Scientist: The target is a CENP-V/GFA domain-containing protein from Pseudomonadota: MTTYPGSCHCGAIKIAYTTDKAPEAMRVGRCACSFCRRHGARTSGDPAGSVEFRAEPGSLSRYRFGLGITDYLLCAKCGTYVGAVMPDDNGQESGQLGIVNVNSLDIRDTFDPAPPLHVYDGEDEARRRARRRKFWMKTTVIA

The starting design is a 69-residue minibinder: SREFGLTDEQYERVYRLLRDLVRANPRANDADLEEYFYILLMRVAGDPELSDAQPERLFQEVLARVRAD

The two are predicted to dock like this:
């Protein structure tokens, strides 16, 4: 297992992405939704890995839209979109799954600038949760 | 194959979808293709029971066939 560090632009949110995959083997994609397209986001997850988002007090903003099951994590100071989490069904963070925006990793320039574009439109909540249980990763948010 | 709970017709449709996906994404690695494949499989099968029937093994088998062609 290797830990790949990162942060938002101002440094108030630190990222630690832990995986046994080398960067060229990581799953990296883009979501076609208008939120992700506005950010130019490239996201990664590894079901055998994990990610930690460690935010200074007051520096984490959580944004929800659509089905309302996803917290999109932004730095409240610099506006950087750092990742997304799906809390478990009862909202507890201990069982949450997430992905990382690899644009915020120190190794960001090693990834394909235009990775595969995924259209998730048409998924209901049950199918979205099922897909994420297979491909998203254990996620810790310390705020 | 029938070991994955698919009819022969469903299996052949899954093969064609993955073949077309591989051709359309020449820079995609296997991890990228696997999530794409899962999304396509849910469209063909229409039921998450196949997601519990070892979609990783189905992916590897069908991908190997695509690459052998």
């Amino acid at each position: 297992m290797t830990t790949y560090p990162g942060s938002c632009h101002c440094g108030a949110i630190k990222i630690a992405y832990t995986t046994d995959k080398a960067p060229e083997a990581m799953r990296v994609g883009r979501c076609a939704c208008s939120f992700c397209r506005r950010h130019g986001a490239r996201t990664s997850g590894d079901p055998a890995g994990s990610v930690e988002f460690r935010a200074e007090p007051g520096s984490l903003s959580r944004y929800r839209f659509g089905l309302g099951i996803t917290d999109y994590l932004l730095c409240a100071k610099c506006g950087t979109y750092v990742g997304a989490v799906m809390p478990d069904d009862n909202g507890q963070e201990s069982g949450q799954l997430g992905i990382v925006n690899v644009n915020s990793l120190d190794i960001r320039d090693t990834f394909d600038p235009a990775p595969p574009l995924h259209v998730y439109d048409g998924e209901d909540e049950a199918r979205r949760r099922a897909r994420r249980r297979k491909f998203w990763m254990k996620t810790t948010v310390i705020a | 194959s029938r070991e994955f709970g698919l009819t022969d017709e469903q299996y052949e449709r899954v093969y064609r979808l993955l073949r077309d996906l591989v051709r359309a994404n020449p820079r995609a690695n296997d991890a990228d293709l696997e999530e794409y494949f899962y999304i396509l499989l849910m469209r063909v099968a229409g039921d998450p029971e196949l997601s519990d029937a070892q979609p990783e093994r189905l992916f590897q088998e069908v991908l190997a066939r695509v690459r052998a062609d």

Where do they meet?

Colleague: Mainly along the binder's second helix, which lies against target residues 24 to 28, the loop around Pro116, and a helix bearing Arg131, Lys134 and Phe135. All structures and binding changes here are computed, and none is confirmed by measurement. Each design is compared with the template, the best so far.

Scientist: Binder Asp32 hydrogen-bonds to the backbone of target Val28 and rests on Pro116. Does p.Asp32Val make association less stable?

Colleague: Yes, predicted association is far less stable, with no reliable bound arrangement. Valine's side chain cannot hydrogen-bond, probably leaving that backbone without a partner.

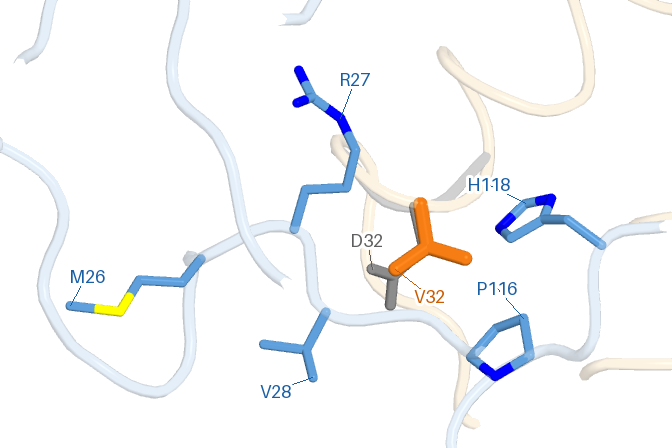
Binder p.Asp32Val near target Val28 and Pro116, with the old side chain gray, the new one orange and target residues blue. Only one of the repeated predictions is pictured each time, with dashes for its possible hydrogen bonds; the discussion ignores those that don't recur across predictions.

Scientist: Claim: p.Asp32Phe, at the same position, makes a better binder. Agree or disagree?

Colleague: Disagree; it is predicted to bind far worse, and its placement is uncertain. A larger hydrophobic surface apparently cannot replace the hydrogen bond either.

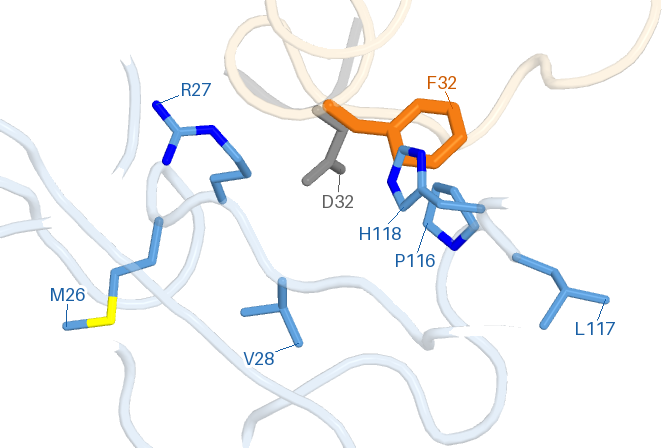
Binder p.Asp32Phe near target Val28, Pro116 and His118.

Scientist: Binder Arg27, in a loop, forms a salt bridge with target Asp112. Does p.Arg27Asp improve binding?

Colleague: No, predicted binding declines sharply, and no clear complex emerges. Reversing the charge likely turns attraction into repulsion.

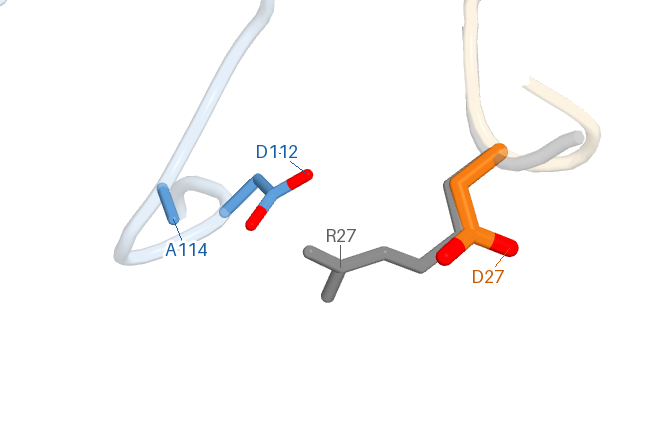
Binder p.Arg27Asp near target Asp112 and Ala114.

Scientist: Binder Glu35, in helix 2, pairs with target Arg27 and Arg131, hydrogen-bonds to Tyr120 and touches Phe135. Will p.Glu35Asp let the binder engage more strongly?

Colleague: No, far less strongly in the prediction, with no dependable docking. Aspartate keeps the charge but is one carbon shorter, probably too short to reach all those partners.

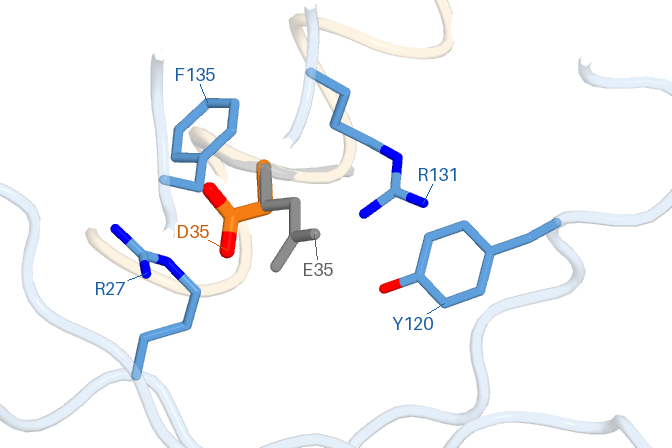
Binder p.Glu35Asp near target Arg27, Tyr120 and Arg131.

Scientist: Binder Ala31, early in helix 2, lies against target Arg27 and hydrogen-bonds to it through its own backbone. Does p.Ala31Gly destabilize association?

Colleague: Yes, modelled association is less stable, and its geometry uncertain. Glycine removes the packing methyl group and may loosen the helix.

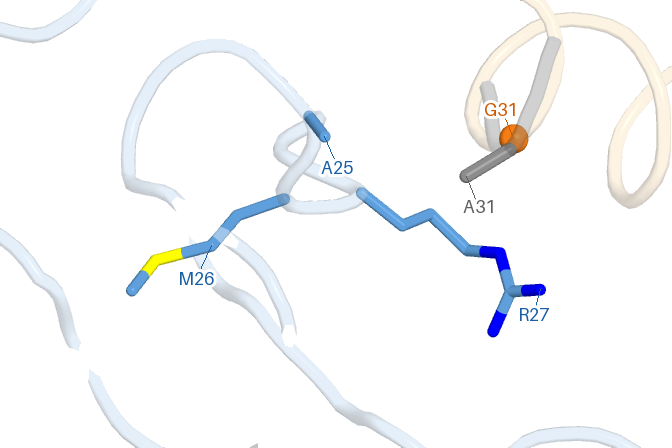
Binder p.Ala31Gly near target Met26 and Arg27.

Scientist: Binder Tyr38, in helix 2, nestles against target Arg131, Lys134 and Phe135. Claim: p.Tyr38Glu binds better. Agree?

Colleague: Disagree; it is predicted to bind far worse and finds no convincing position. Despite the positive charges, this patch seems to want a ring against its long side chains and phenyl group.

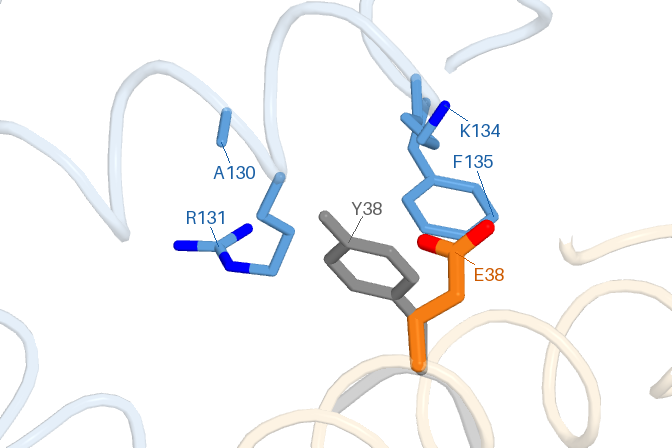
Binder p.Tyr38Glu near target Arg131, Lys134 and Phe135.

Scientist: Binder Met42, further along helix 2, has no persistent target contact. Does p.Met42Tyr improve binding?

Colleague: No, predicted binding is on a par, so methionine stays. Tyrosine reaches target Arg127, but that contact may be too peripheral to matter.

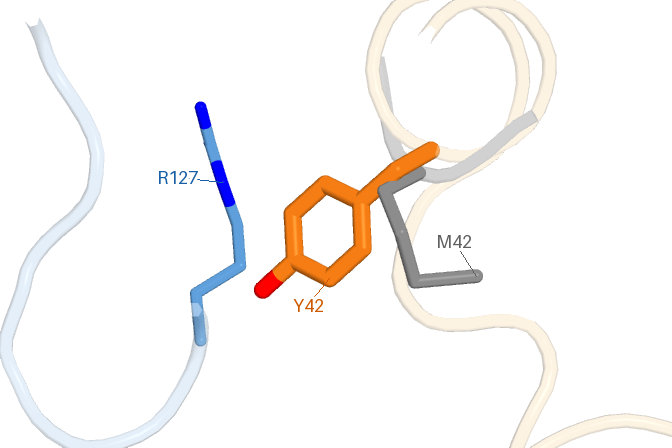
Binder p.Met42Tyr near target Arg127.

Scientist: Binder Glu34, also in helix 2, leans on target Phe135. Will p.Glu34Leu strengthen engagement?

Colleague: No, predicted engagement is far weaker, without a trustworthy complex. Leucine would ordinarily suit a phenylalanine neighbor, so the contacts do not explain this.

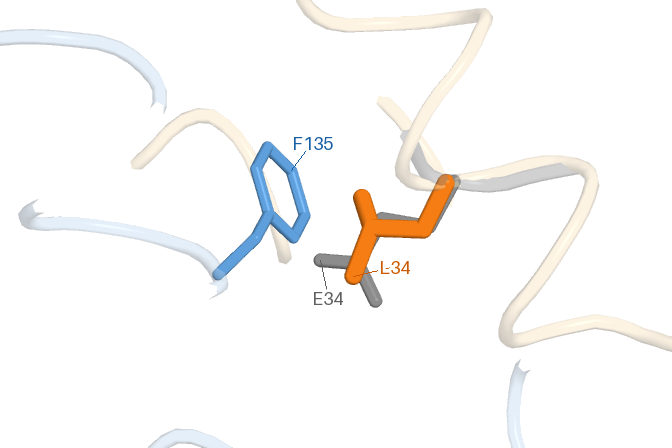
Binder p.Glu34Leu near target Phe135.

Scientist: Binder Asn29, in the loop before helix 2, hydrogen-bonds to the backbone of target Glu24 and Met26. Does p.Asn29Arg make association less stable?

Colleague: Yes, computed stability falls, and the binder's position is unclear. Arginine is probably too long to reproduce the short amide's bonds.

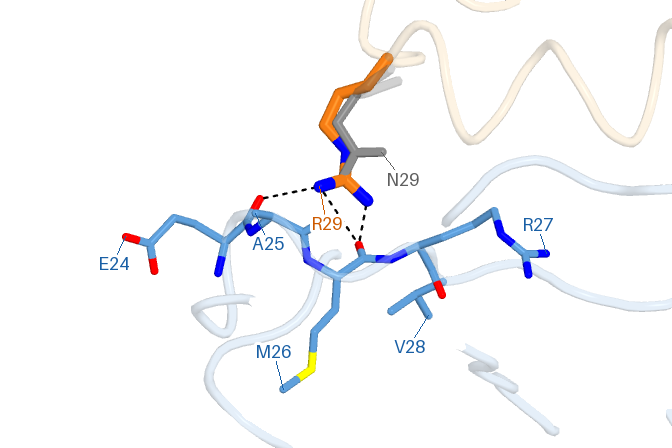
Binder p.Asn29Arg near target Glu24, Ala25 and Met26.

Scientist: Back at binder Glu34, beside target Phe135, I claim p.Glu34Trp binds better. Agree?

Colleague: Disagree; predicted binding is about equal, and glutamate stays. Tryptophan touches both target Lys134 and Phe135, perhaps just compensating for whatever glutamate provides.

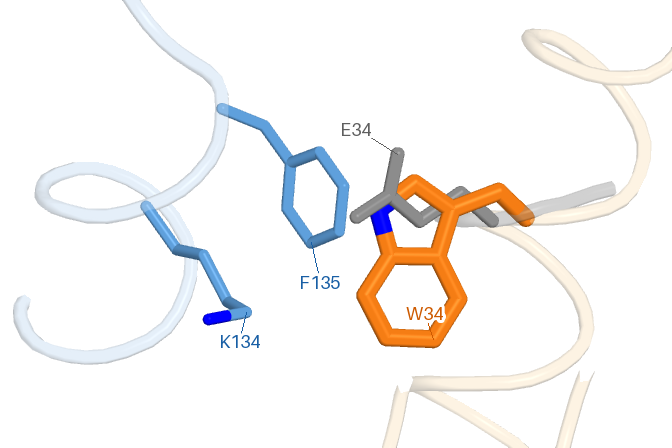
Binder p.Glu34Trp near target Lys134 and Phe135.

Scientist: Does p.Tyr38Ile, replacing the binder's ring against target Arg131, Lys134 and Phe135, improve binding?

Colleague: No, predicted binding declines, and the docking is unresolved. The loss is smaller than with glutamate, suggesting that a branched hydrophobic group partly stands in for the flat ring.

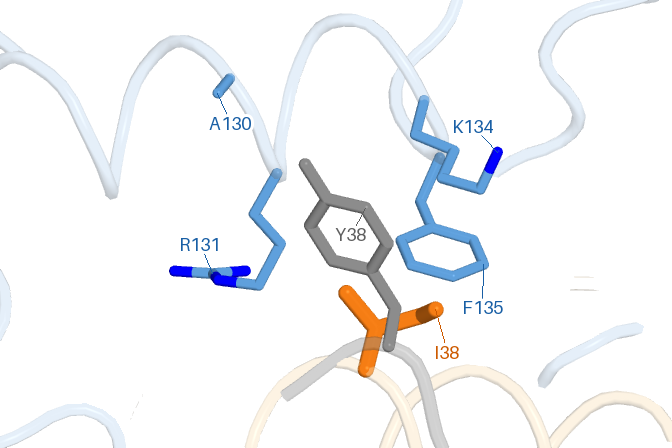
Binder p.Tyr38Ile near target Arg131, Lys134 and Phe135.

Scientist: Binder Pro55, in helix 3, touches target Lys134. Will p.Pro55Phe let the binder engage more strongly?

Colleague: Yes, far more strongly by prediction, and this becomes the template. Phenylalanine also lies against target Lys134, which gains a salt bridge with binder Asp52. The ring may hold the lysine in place, and removing proline may let the helix adjust.

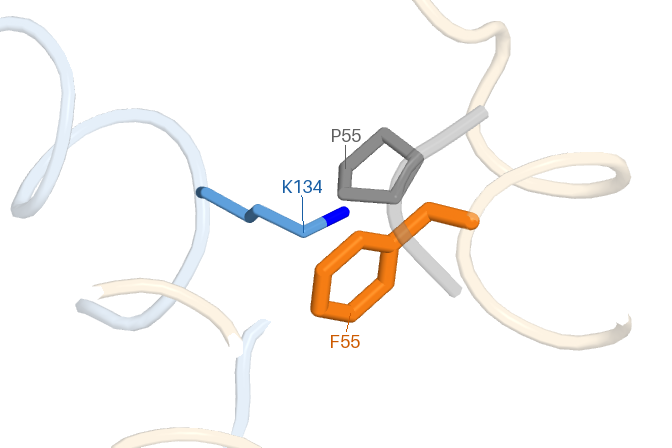
Binder p.Pro55Phe near target Lys134.

Scientist: Binder Leu21, in helix 1, makes no lasting contact with the target. Does p.Leu21Phe destabilize association?

Colleague: No, predicted association becomes more stable, so Phe21 joins Phe55 in the template. The larger side chain reaches target Pro116 and His118, whose rings probably offer good aromatic packing.

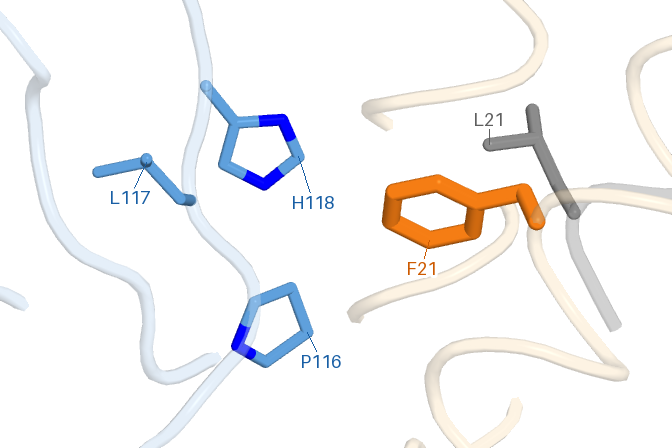
Binder p.Leu21Phe near target Pro116 and His118.

Scientist: Binder Glu35 still contacts target Arg27, Tyr120, Arg131 and Phe135. Claim: p.Glu35Asp binds better on this template. Agree?

Colleague: Disagree; it is predicted to bind worse. Aspartate keeps only target Arg27, which also gains a salt bridge from binder Glu34 and a backbone hydrogen bond from binder Ala31. Those apparently cannot repay the loss of three partners.

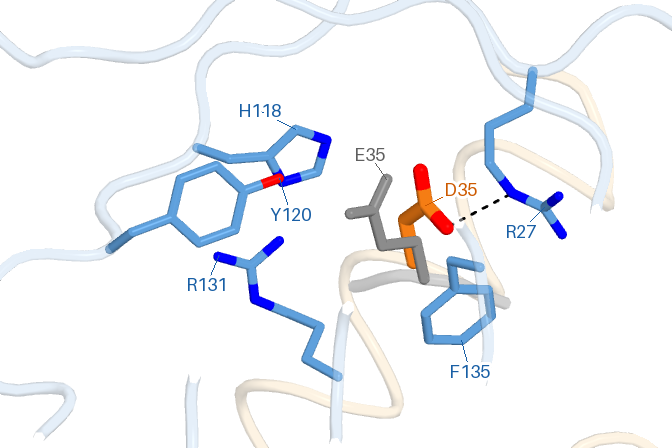
Binder p.Glu35Asp near target Arg27, Tyr120, Arg131 and Phe135.

Scientist: Binder Phe55 rests on target Lys134. Does the reversal p.Phe55Pro improve binding with Phe21 present?

Colleague: No, computed binding declines. Proline makes no consistent contact here, and binder Asp52 loses its bridge to target Lys134, reinforcing the idea that phenylalanine supports that pairing.

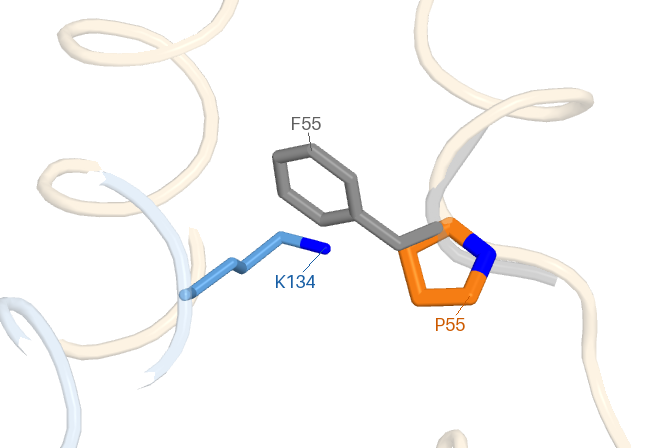
Binder p.Phe55Pro near target Lys134.

Scientist: Binder Asn29 now touches target Ala25 besides bonding to the Glu24 and Met26 backbone. Will p.Asn29Leu strengthen engagement?

Colleague: No, modelled engagement is far weaker. Leucine retains only the Ala25 contact. Packing also disappears between binder Arg27 and target Asp112, binder Glu35 and target Arg27, and binder Tyr36 and target His118. The amide's bonds likely help seat the wider interface.

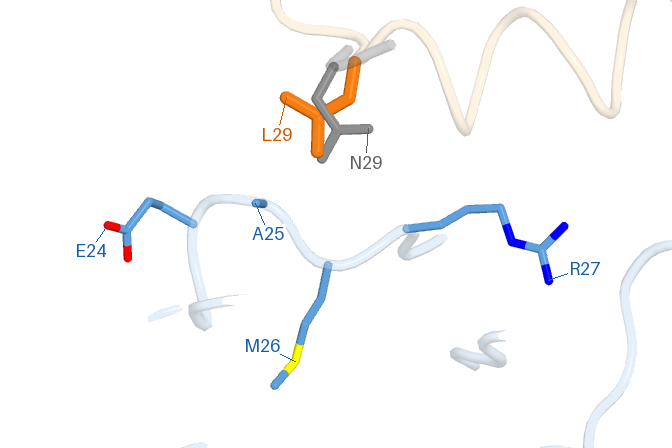
Binder p.Asn29Leu near target Glu24, Ala25 and Met26.

Scientist: Binder Tyr36, in helix 2, sits against target His118. Does p.Tyr36Glu make association less stable?

Colleague: No, it is predicted to be more stable, and Glu36 enters the template. Glutamate hydrogen-bonds to target His118, and binder Ile39 now packs against that histidine, although binder Arg27 loses its packing against target Asp112. A slimmer hydrogen-bond acceptor may suit the histidine better with binder Phe21 already alongside.

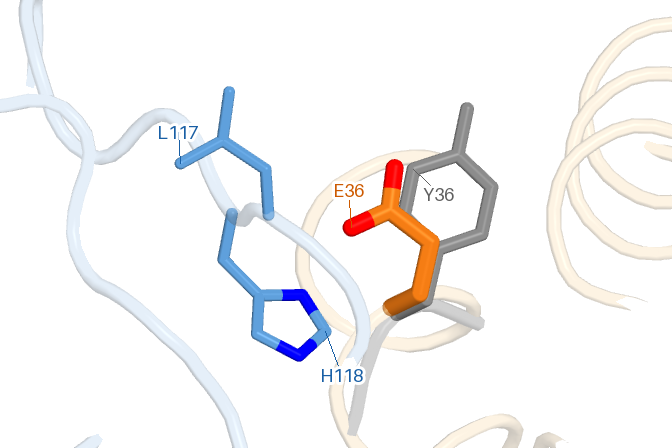
Binder p.Tyr36Glu near target Leu117 and His118.

Scientist: Binder Glu34 still touches target Phe135. Claim: p.Glu34Trp improves on this template. Agree?

Colleague: Disagree; here it is predicted to bind worse. Tryptophan again reaches target Lys134 and Phe135, so its contacts do not explain the difference. A substitution tolerated on one template can be costly on another.

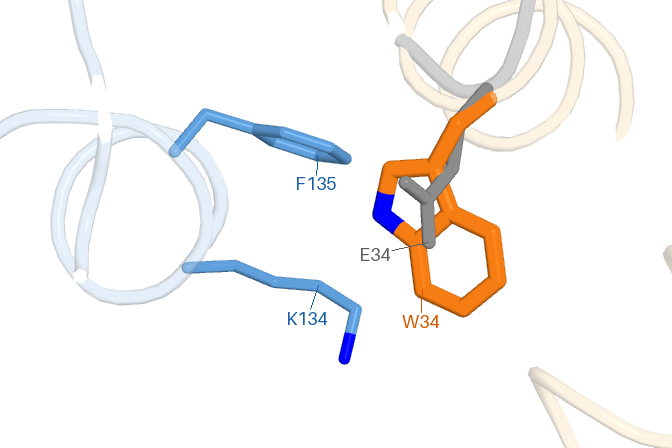
Binder p.Glu34Trp near target Lys134 and Phe135.

Scientist: Binder Leu33, in helix 2, has no regular target partner. Does p.Leu33Val improve binding?

Colleague: No, predicted binding is on a par, and leucine stays. Valine has no such partner either, probably explaining why this conservative change matters little.

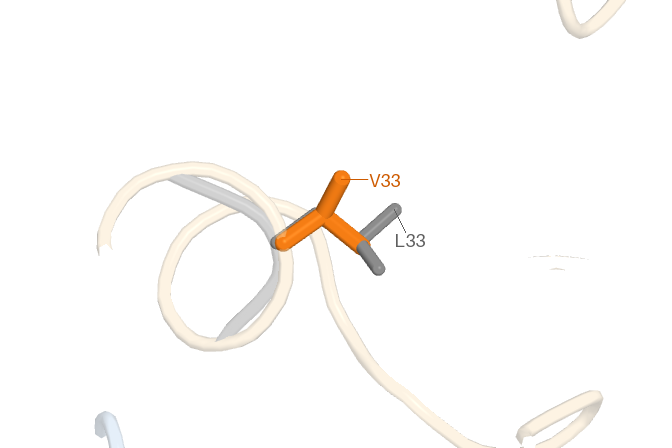
Binder p.Leu33Val, with no target residue close enough to draw.

Scientist: Which design is best overall?

Colleague: The one carrying p.Leu21Phe, p.Tyr36Glu and p.Pro55Phe, with a confidently modelled interface and far better predicted binding than the start: SREFGLTDEQYERVYRLLRDFVRANPRANDADLEEEFYILLMRVAGDPELSDAQFERLFQEVLARVRAD

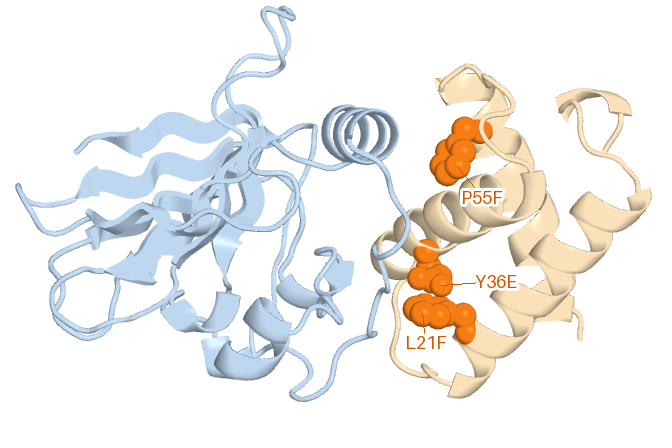
The final complex, with the target pale blue, the binder pale orange and side chains differing from the start as orange spheres.

Scientist: What does this target want from a binder?

Colleague: The predictions favor polar anchors of precise length and charge: binder Asn29 and Asp32 for the target's backbone, binder Arg27 for target Asp112, and binder Glu35 for target Arg27, Tyr120 and Arg131. Around these they favor rings, with binder Phe21 on target Pro116 and His118, and binder Tyr38 and Phe55 on the target helix around Lys134. They also favor binder Glu36 bonding to target His118, and keeping binder Ala31 and Glu34.

On the binder, they disfavor hydrophobic replacements at 29 or 32, arginine at 29, charge reversal at 27, glycine at 31, leucine or tryptophan at 34, a shorter acid at 35, and losing the ring at 38 or 55.